Researcher: A tryptophan sits on a helix of our target, a DUF2857 domain-containing protein from Vibrio, amid hydrophobic and charged neighbours. The binder is a 63-residue minibinder.

Target sequence: MRNLPPKSTDINEEITRTLLLKLADMSMSPGTRQHLIAGYGIPPQKLKALVAMSPVEMHALAKESGVQDLVQPIVERCLGYGIPADAWKYLSLNACRGFMNTFFCVTKPQYTQWTKKLPIKKEFSQRVVPLDKEEAVFLLLIEYGGEQKRQGSFCTEPNVRNLTKEDIYEIAMSSGLSIRAIWHECERWRALK

Starting binder: SHKRKRELEDRLEMLQKWYRLSQLLLKRNRNAGEPGDAREVEEELREIKAQIEETKRQIKEVS

Modelled complex:
Amino acid sequence: MRNLPPKSTDINEEITRTLLLKLADMSMSPGTRQHLIAGYGIPPQKLKALVAMSPVEMHALAKESGVQDLVQPIVERCLGYGIPADAWKYLSLNACRGFMNTFFCVTKPQYTQWTKKLPIKKEFSQRVVPLDKEEAVFLLLIEYGGEQKRQGSFCTEPNVRNLTKEDIYEIAMSSGLSIRAIWHECERWRALK
Amino acid sequence: SHKRKRELEDRLEMLQKWYRLSQLLLKRNRNAGEPGDAREVEEELREIKAQIEETKRQIKEVS
Repeated sequence: MRNLPPKSTDINEEITRTLLLKLADMSMSPGTRQHLIAGYGIPPQKLKALVAMSPVEMHALAKESGVQDLVQPIVERCLGYGIPADAWKYLSLNACRGFMNTFFCVTKPQYTQWTKKLPIKKEFSQRVVPLDKEEAVFLLLIEYGGEQKRQGSFCTEPNVRNLTKEDIYEIAMSSGLSIRAIWHECERWRALK
Repeated sequence: SHKRKRELEDRLEMLQKWYRLSQLLLKRNRNAGEPGDAREVEEELREIKAQIEETKRQIKEVS
């Protein structure tokens, strides 16, 4: 008995059936019923019919509906799979995985997915700060982050821990270098103990 | 280990960069007419150089 033959396994059909069950359940409470009617425009007669359906009828309705493409928009929105709008501005300057993990909490698989079809502009292809730009970047790191303080005396070390993602964007734009290169430079200064 | 040596070499490269950039900053400050900072920057340069020499010694020890 518990080993019934599997029915169609289309995930969109299963999601549709589950939503129909939930709508029927919500229709049993006056407040949520009114929200379905007024908020979503569902005719009251259709909700009454839905409540009266057997599980078999509801499964058949879900299968016959032909509803598609439910999974991707839900997963993208709920699990943070899609790229946030403000993240694009940093990815357009070739922001590396470490930068994106630090400021947007993205994982390695998310970063790979986000960047697999993103073309890298030639002017932002640098992986490190070139030698001829080292002084300009150094001065920008100090301008935006300030200097480290050592025993209350003057110190020329840039305080890279004080930089925001916006500061790093501005340094990249001002120097004409990728965020990947600027972030790498920041990591090197941070490692200096 | 090879990891330790690599870390020390990266540190040495960065210290040498810091020393060079601090010399350039000192030159810019003197040209801007702020001579009171020169002694402090020169003291910092001596401290950076001491760290460079110590890091070179540590690399030699693990080689």

How do they meet?

Modeller: Every structure and binding effect here is a prediction, not an experimental finding. That tryptophan is W189; residues numbered above 100 are the target's, the rest the binder's. The binder's first helix lies across W189, L192 and F138, flanked by E134, E185 and R188. Its second helix meets the loop from F154 to E157.

Researcher: Tell me whether E13R+W18N, on the first helix, affects binding.

Modeller: It seems to: predicted binding weakens sharply. E13 forms a salt bridge with R188, which the like-charged R13 only grazes. W18 hydrogen-bonds to T156 and rests against E157, W189 and L192, whereas the small, polar N18 keeps only W189. Either loss could be responsible.

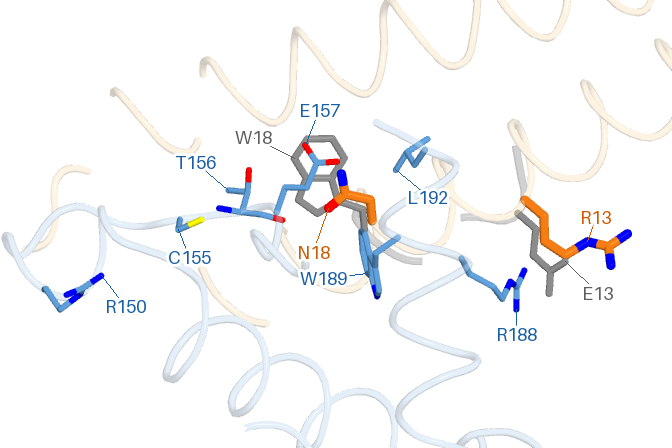
E13R+W18N near the target's T156, E157, R188, W189 and L192, with old side chains gray, new ones orange and target residues blue. In every panel, a dashed line is a polar contact in that particular model; only those that persist from model to model count as bonds in the text.

Researcher: Would N29Q, further along that helix, hurt the binder's grip?

Modeller: No, predicted binding holds steady. N29 has no lasting contact, and the longer glutamine just brushes F154. R28 loses its packing against L139, at no evident cost. The starting design stays.

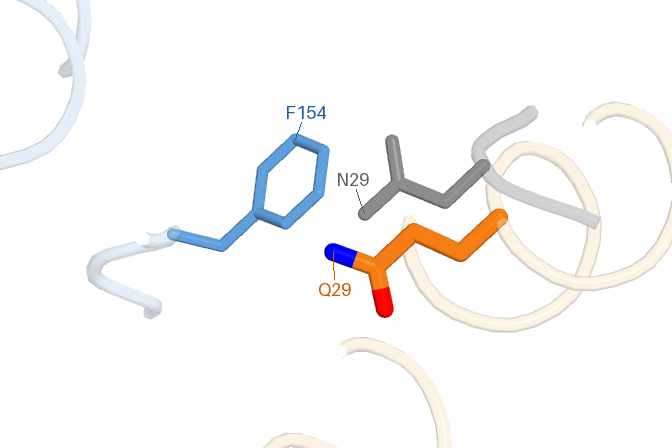
N29Q beside the target's F154.

Researcher: Might D10M+L21I, in the same helix, be expected to bind more poorly?

Modeller: Yes, much poorer binding is expected. Position 10 hardly reaches R188 either way. L21 lies against E135 and F138, while I21 lies against E134 and F138. S22 leaves T156, W18's hydrogen bond moves to that residue's backbone, and E43 and E44 pick up F154. A beta-branched side chain may fit badly at 21, but this round can't separate the changes.

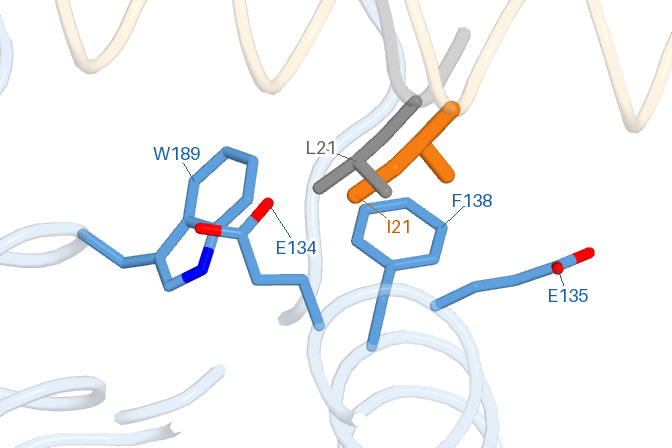
L21I with the target's E134, E135, F138 and W189.

Researcher: Relative to the best design so far, would M14F raise or lower binding?

Modeller: Lower it, the model predicts. The phenylalanine touches R188, W189 and L192, just as the methionine does. L15 loses L192, although D10 and E44 gain salt bridges with R188 and R150, and L24 reaches L139. My inference is that flexible methionine moulds to this surface better than a rigid ring.

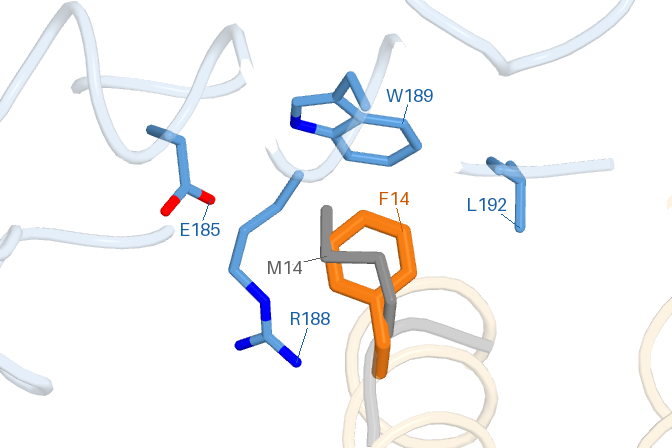
M14F with the target's E185, R188, W189 and L192.

Researcher: Does R20F affect how the binder binds?

Modeller: It appears to: predicted binding drops steeply. R20, on the first helix, forms a salt bridge with E134, which phenylalanine cannot do. The variant has no reliable placement on the target, so I can't describe new contacts, but the charge pair probably matters.

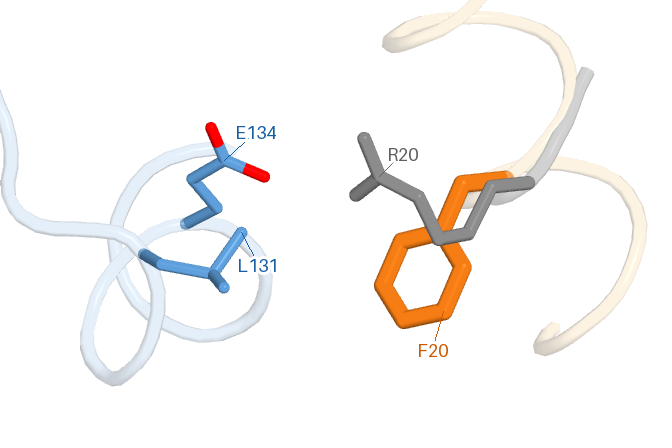
R20F laid onto the earlier design's pose, with the target's L131 and E134.

Researcher: Would L21K+L25W, a helical turn apart, hurt the grip?

Modeller: Yes, it is predicted to weaken binding greatly. L21 sits against E135 and F138, and L25 against T156; with the replacements, the model finds no convincing arrangement. A charge beside F138 or a bulky ring against the loop could each be the trouble.

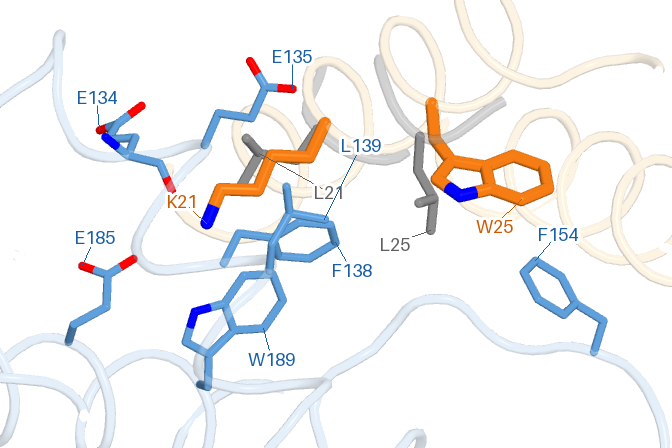
L21K+L25W laid onto the earlier design's pose, with the target's E134, E135, F138, L139 and F154.

Researcher: Might D37N, on the second helix, bind more poorly?

Modeller: No; it is expected to bind better, and becomes the best design so far. D37 has no stable contact, whereas N37 settles against F154, plausibly because a neutral amide is easier than a carboxylate to place against an aromatic ring. N29 also reaches F154, W18 gains F138, and L21 gains E134. W18 and S22 give up their hydrogen bonds to T156, so those look dispensable.

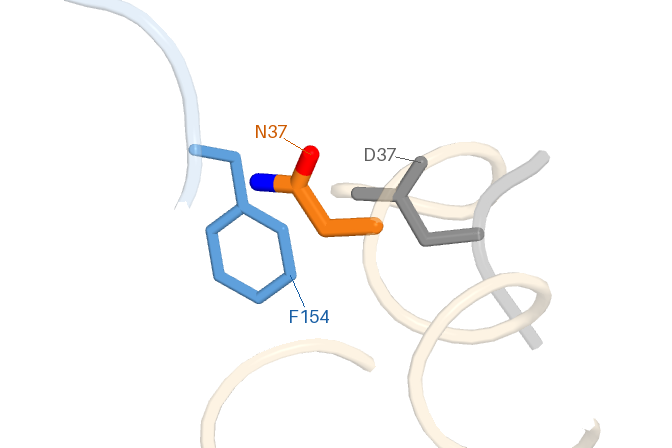
D37N beside the target's F154.

Researcher: With N37 carried forward, would L21F+E44A, one change per helix, raise or lower binding?

Modeller: Lower it, most likely. F21 keeps the leucine's partners, E134, E135 and F138, but the K17–E185 and R20–E134 salt bridges disappear, as does L25's contact with F138. A44 still touches T156, shedding both the glutamate's hydrogen bond to it and its like-charge encounter with E157. The larger ring may displace its neighbours, though either change could contribute.

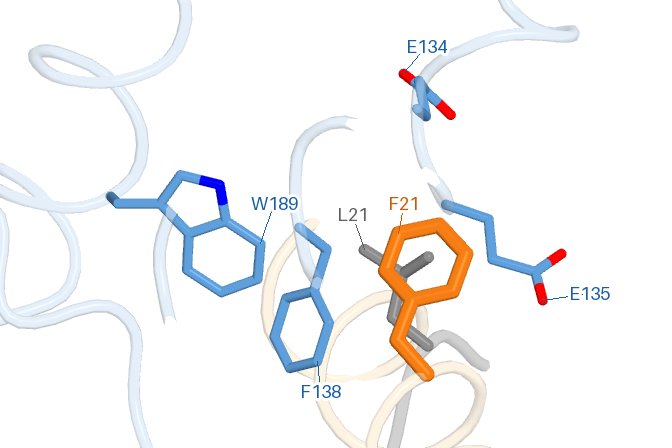
L21F with the target's E134, E135, F138 and W189.

Researcher: Tell me whether K17N, on the first helix, affects binding.

Modeller: It seems to: predicted binding is far weaker. K17 lies along E134 and forms salt bridges with both E134 and E185, despite the positive R188 nearby. Asparagine is short and neutral, so presumably cannot span them, and the model can't place this variant with confidence.

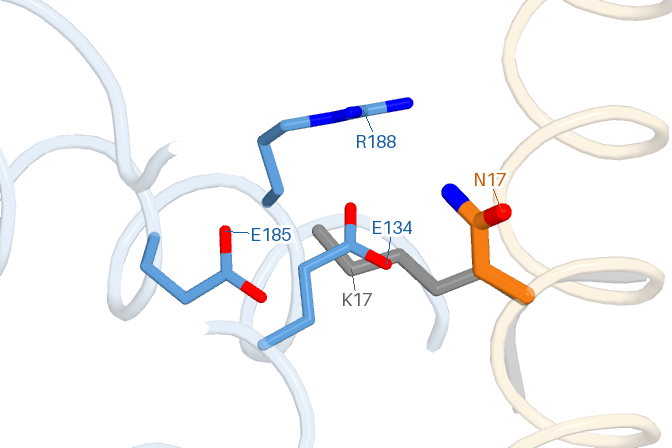
K17N laid onto the earlier design's pose, with the target's E134, E185 and R188.

Researcher: Would K17H hurt the grip?

Modeller: Yes, predicted binding weakens severely. H17 still touches E134, but the lysine's salt bridges are gone, along with R20's bridge to E134. Histidine is shorter and mostly uncharged at neutral pH. Together, the two replacements suggest this position needs both reach and positive charge.

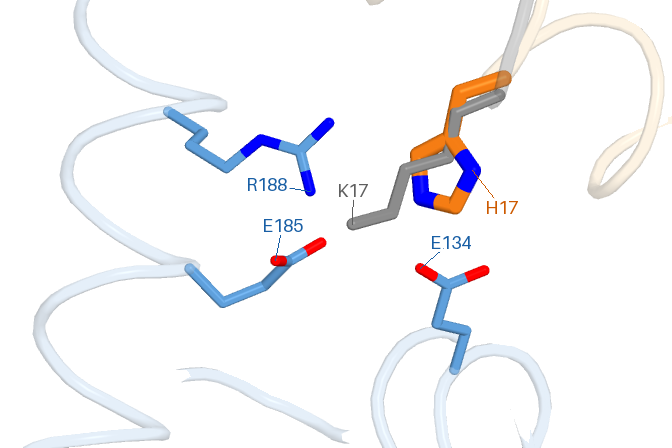
K17H with the target's E134, E185 and R188.

Researcher: Might M14A+L15I be expected to bind more poorly?

Modeller: Yes, far more poorly, by prediction. Alanine keeps L192 but gives up the methionine's contacts with R188 and W189, and I15 only skims L192, which the leucine rests against. W18 also loses F138, and E44 its hydrogen bond to T156. Uncovering W189 is a plausible cause, though the changes come together.

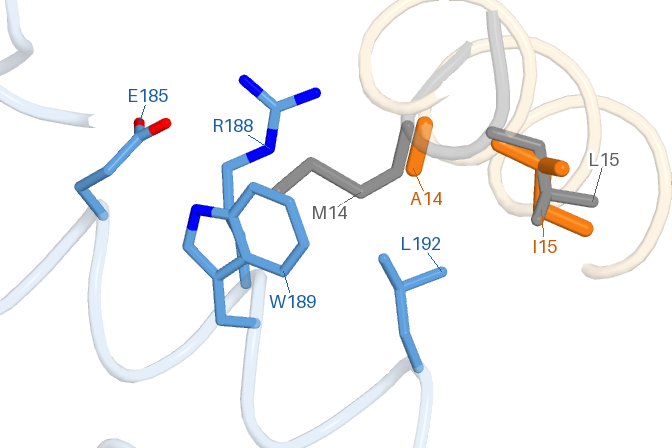
M14A+L15I with the target's E185, R188, W189 and L192.

Researcher: Relative to the best design so far, would W18F+E44K raise or lower binding?

Modeller: Raise it, most likely, and both changes are carried forward with N37. F18 keeps the tryptophan's contacts with F138, E157, W189 and L192, so a smaller aromatic ring appears sufficient. K44 loses the glutamate's hydrogen bond to T156 but still lies against it, and turns a like-charge encounter with E157 into a salt bridge. That is an attractive explanation, but neither change appears alone.

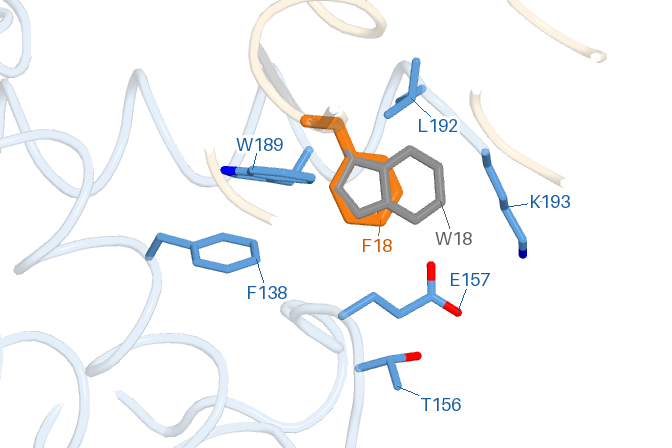
W18F with the target's F138, T156, E157, W189 and L192.

Researcher: Does K44R affect binding?

Modeller: It doesn't appear to in the predictions, so K44 stays. Arginine preserves the packing against T156 and the salt bridge with E157, and adds a hydrogen bond to T156 that brings no clear benefit. Either long, positive side chain seems to serve.

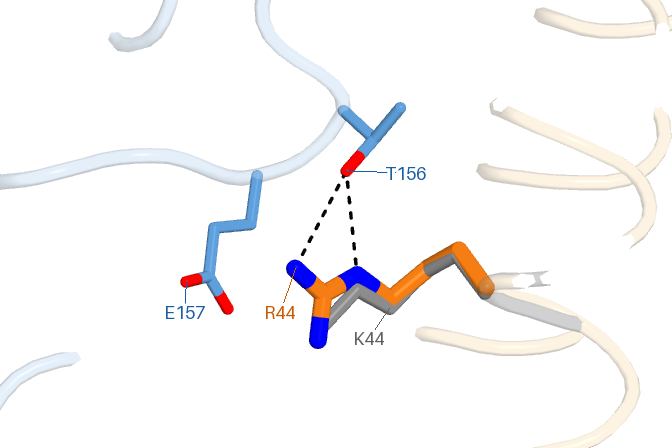
K44R with the target's T156 and E157.

Researcher: Would M14Y+L15V hurt the grip?

Modeller: Yes, a large loss of binding is predicted. Y14 hydrogen-bonds to E185 and still touches R188, but abandons the methionine's contacts with W189 and L192. V15 scarcely reaches the leucine's partner, L192. K17 is no longer close to R188, yet that relief and the new hydrogen bond apparently can't compensate.

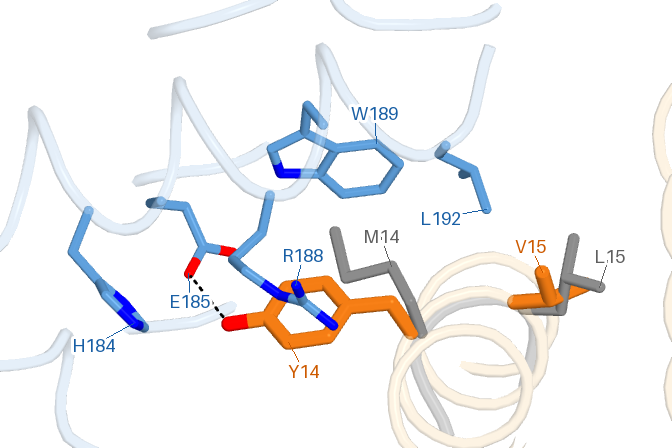
M14Y+L15V with the target's E185, R188, W189 and L192.

Researcher: Might L15V alone bind more poorly?

Modeller: No; predicted binding is similar, and L15 stays. Valine again nearly loses touch with L192, so that contact seems expendable. This points to M14Y as the main cause of the previous round's loss.

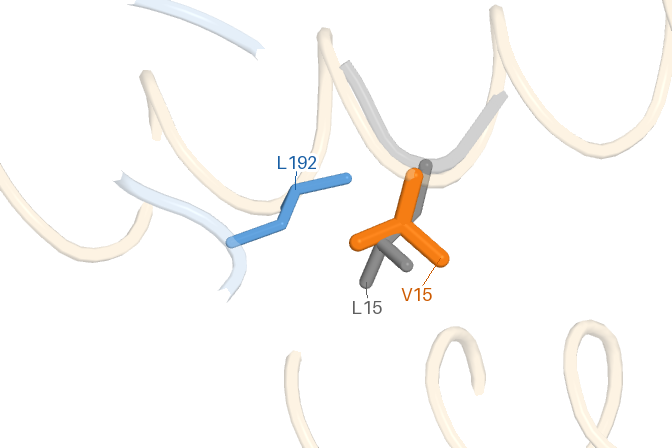
L15V beside the target's L192.

Researcher: Which design comes out best overall?

Modeller: The one carrying W18F+D37N+E44K, which has a confidently modelled interface and is predicted to bind far better than the start.

Final binder: SHKRKRELEDRLEMLQKFYRLSQLLLKRNRNAGEPGNAREVEEKLREIKAQIEETKRQIKEVS

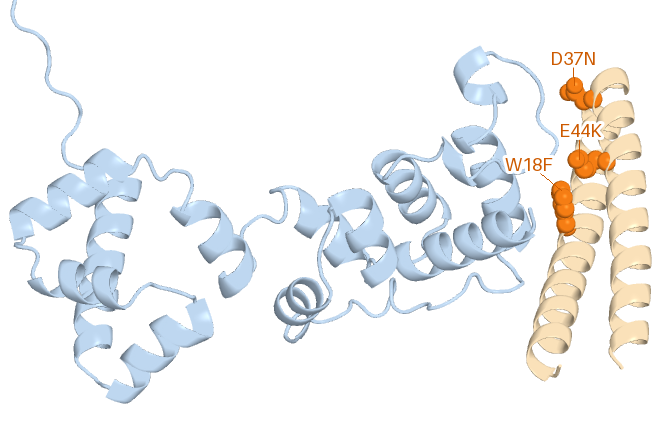
The final complex, with the target pale blue, the binder pale orange and side chains that differ from the start as orange spheres.

Researcher: What does this target want from a binder?

Modeller: The predictions favor hydrophobic cover over W189, L192 and F138, bordered by positive charges. On the first helix, that means a flexible methionine at 14, an aromatic ring at 18 and leucine at 21, with K17 pairing with E134 and E185, and R20 with E134. On the second, they favor neutral asparagine at 37 against F154 and, less certainly, lysine or arginine at 44 facing E157. Position 15 tolerates valine, and 29 glutamine.

They argue against rings at 14 and against removing the charge at 17 or 20. Shrinking 14 or 18 to a small side chain, or replacing L21, also looks unfavorable, though that evidence comes only from paired changes. Extra hydrogen bonds to T156 appear to offer little.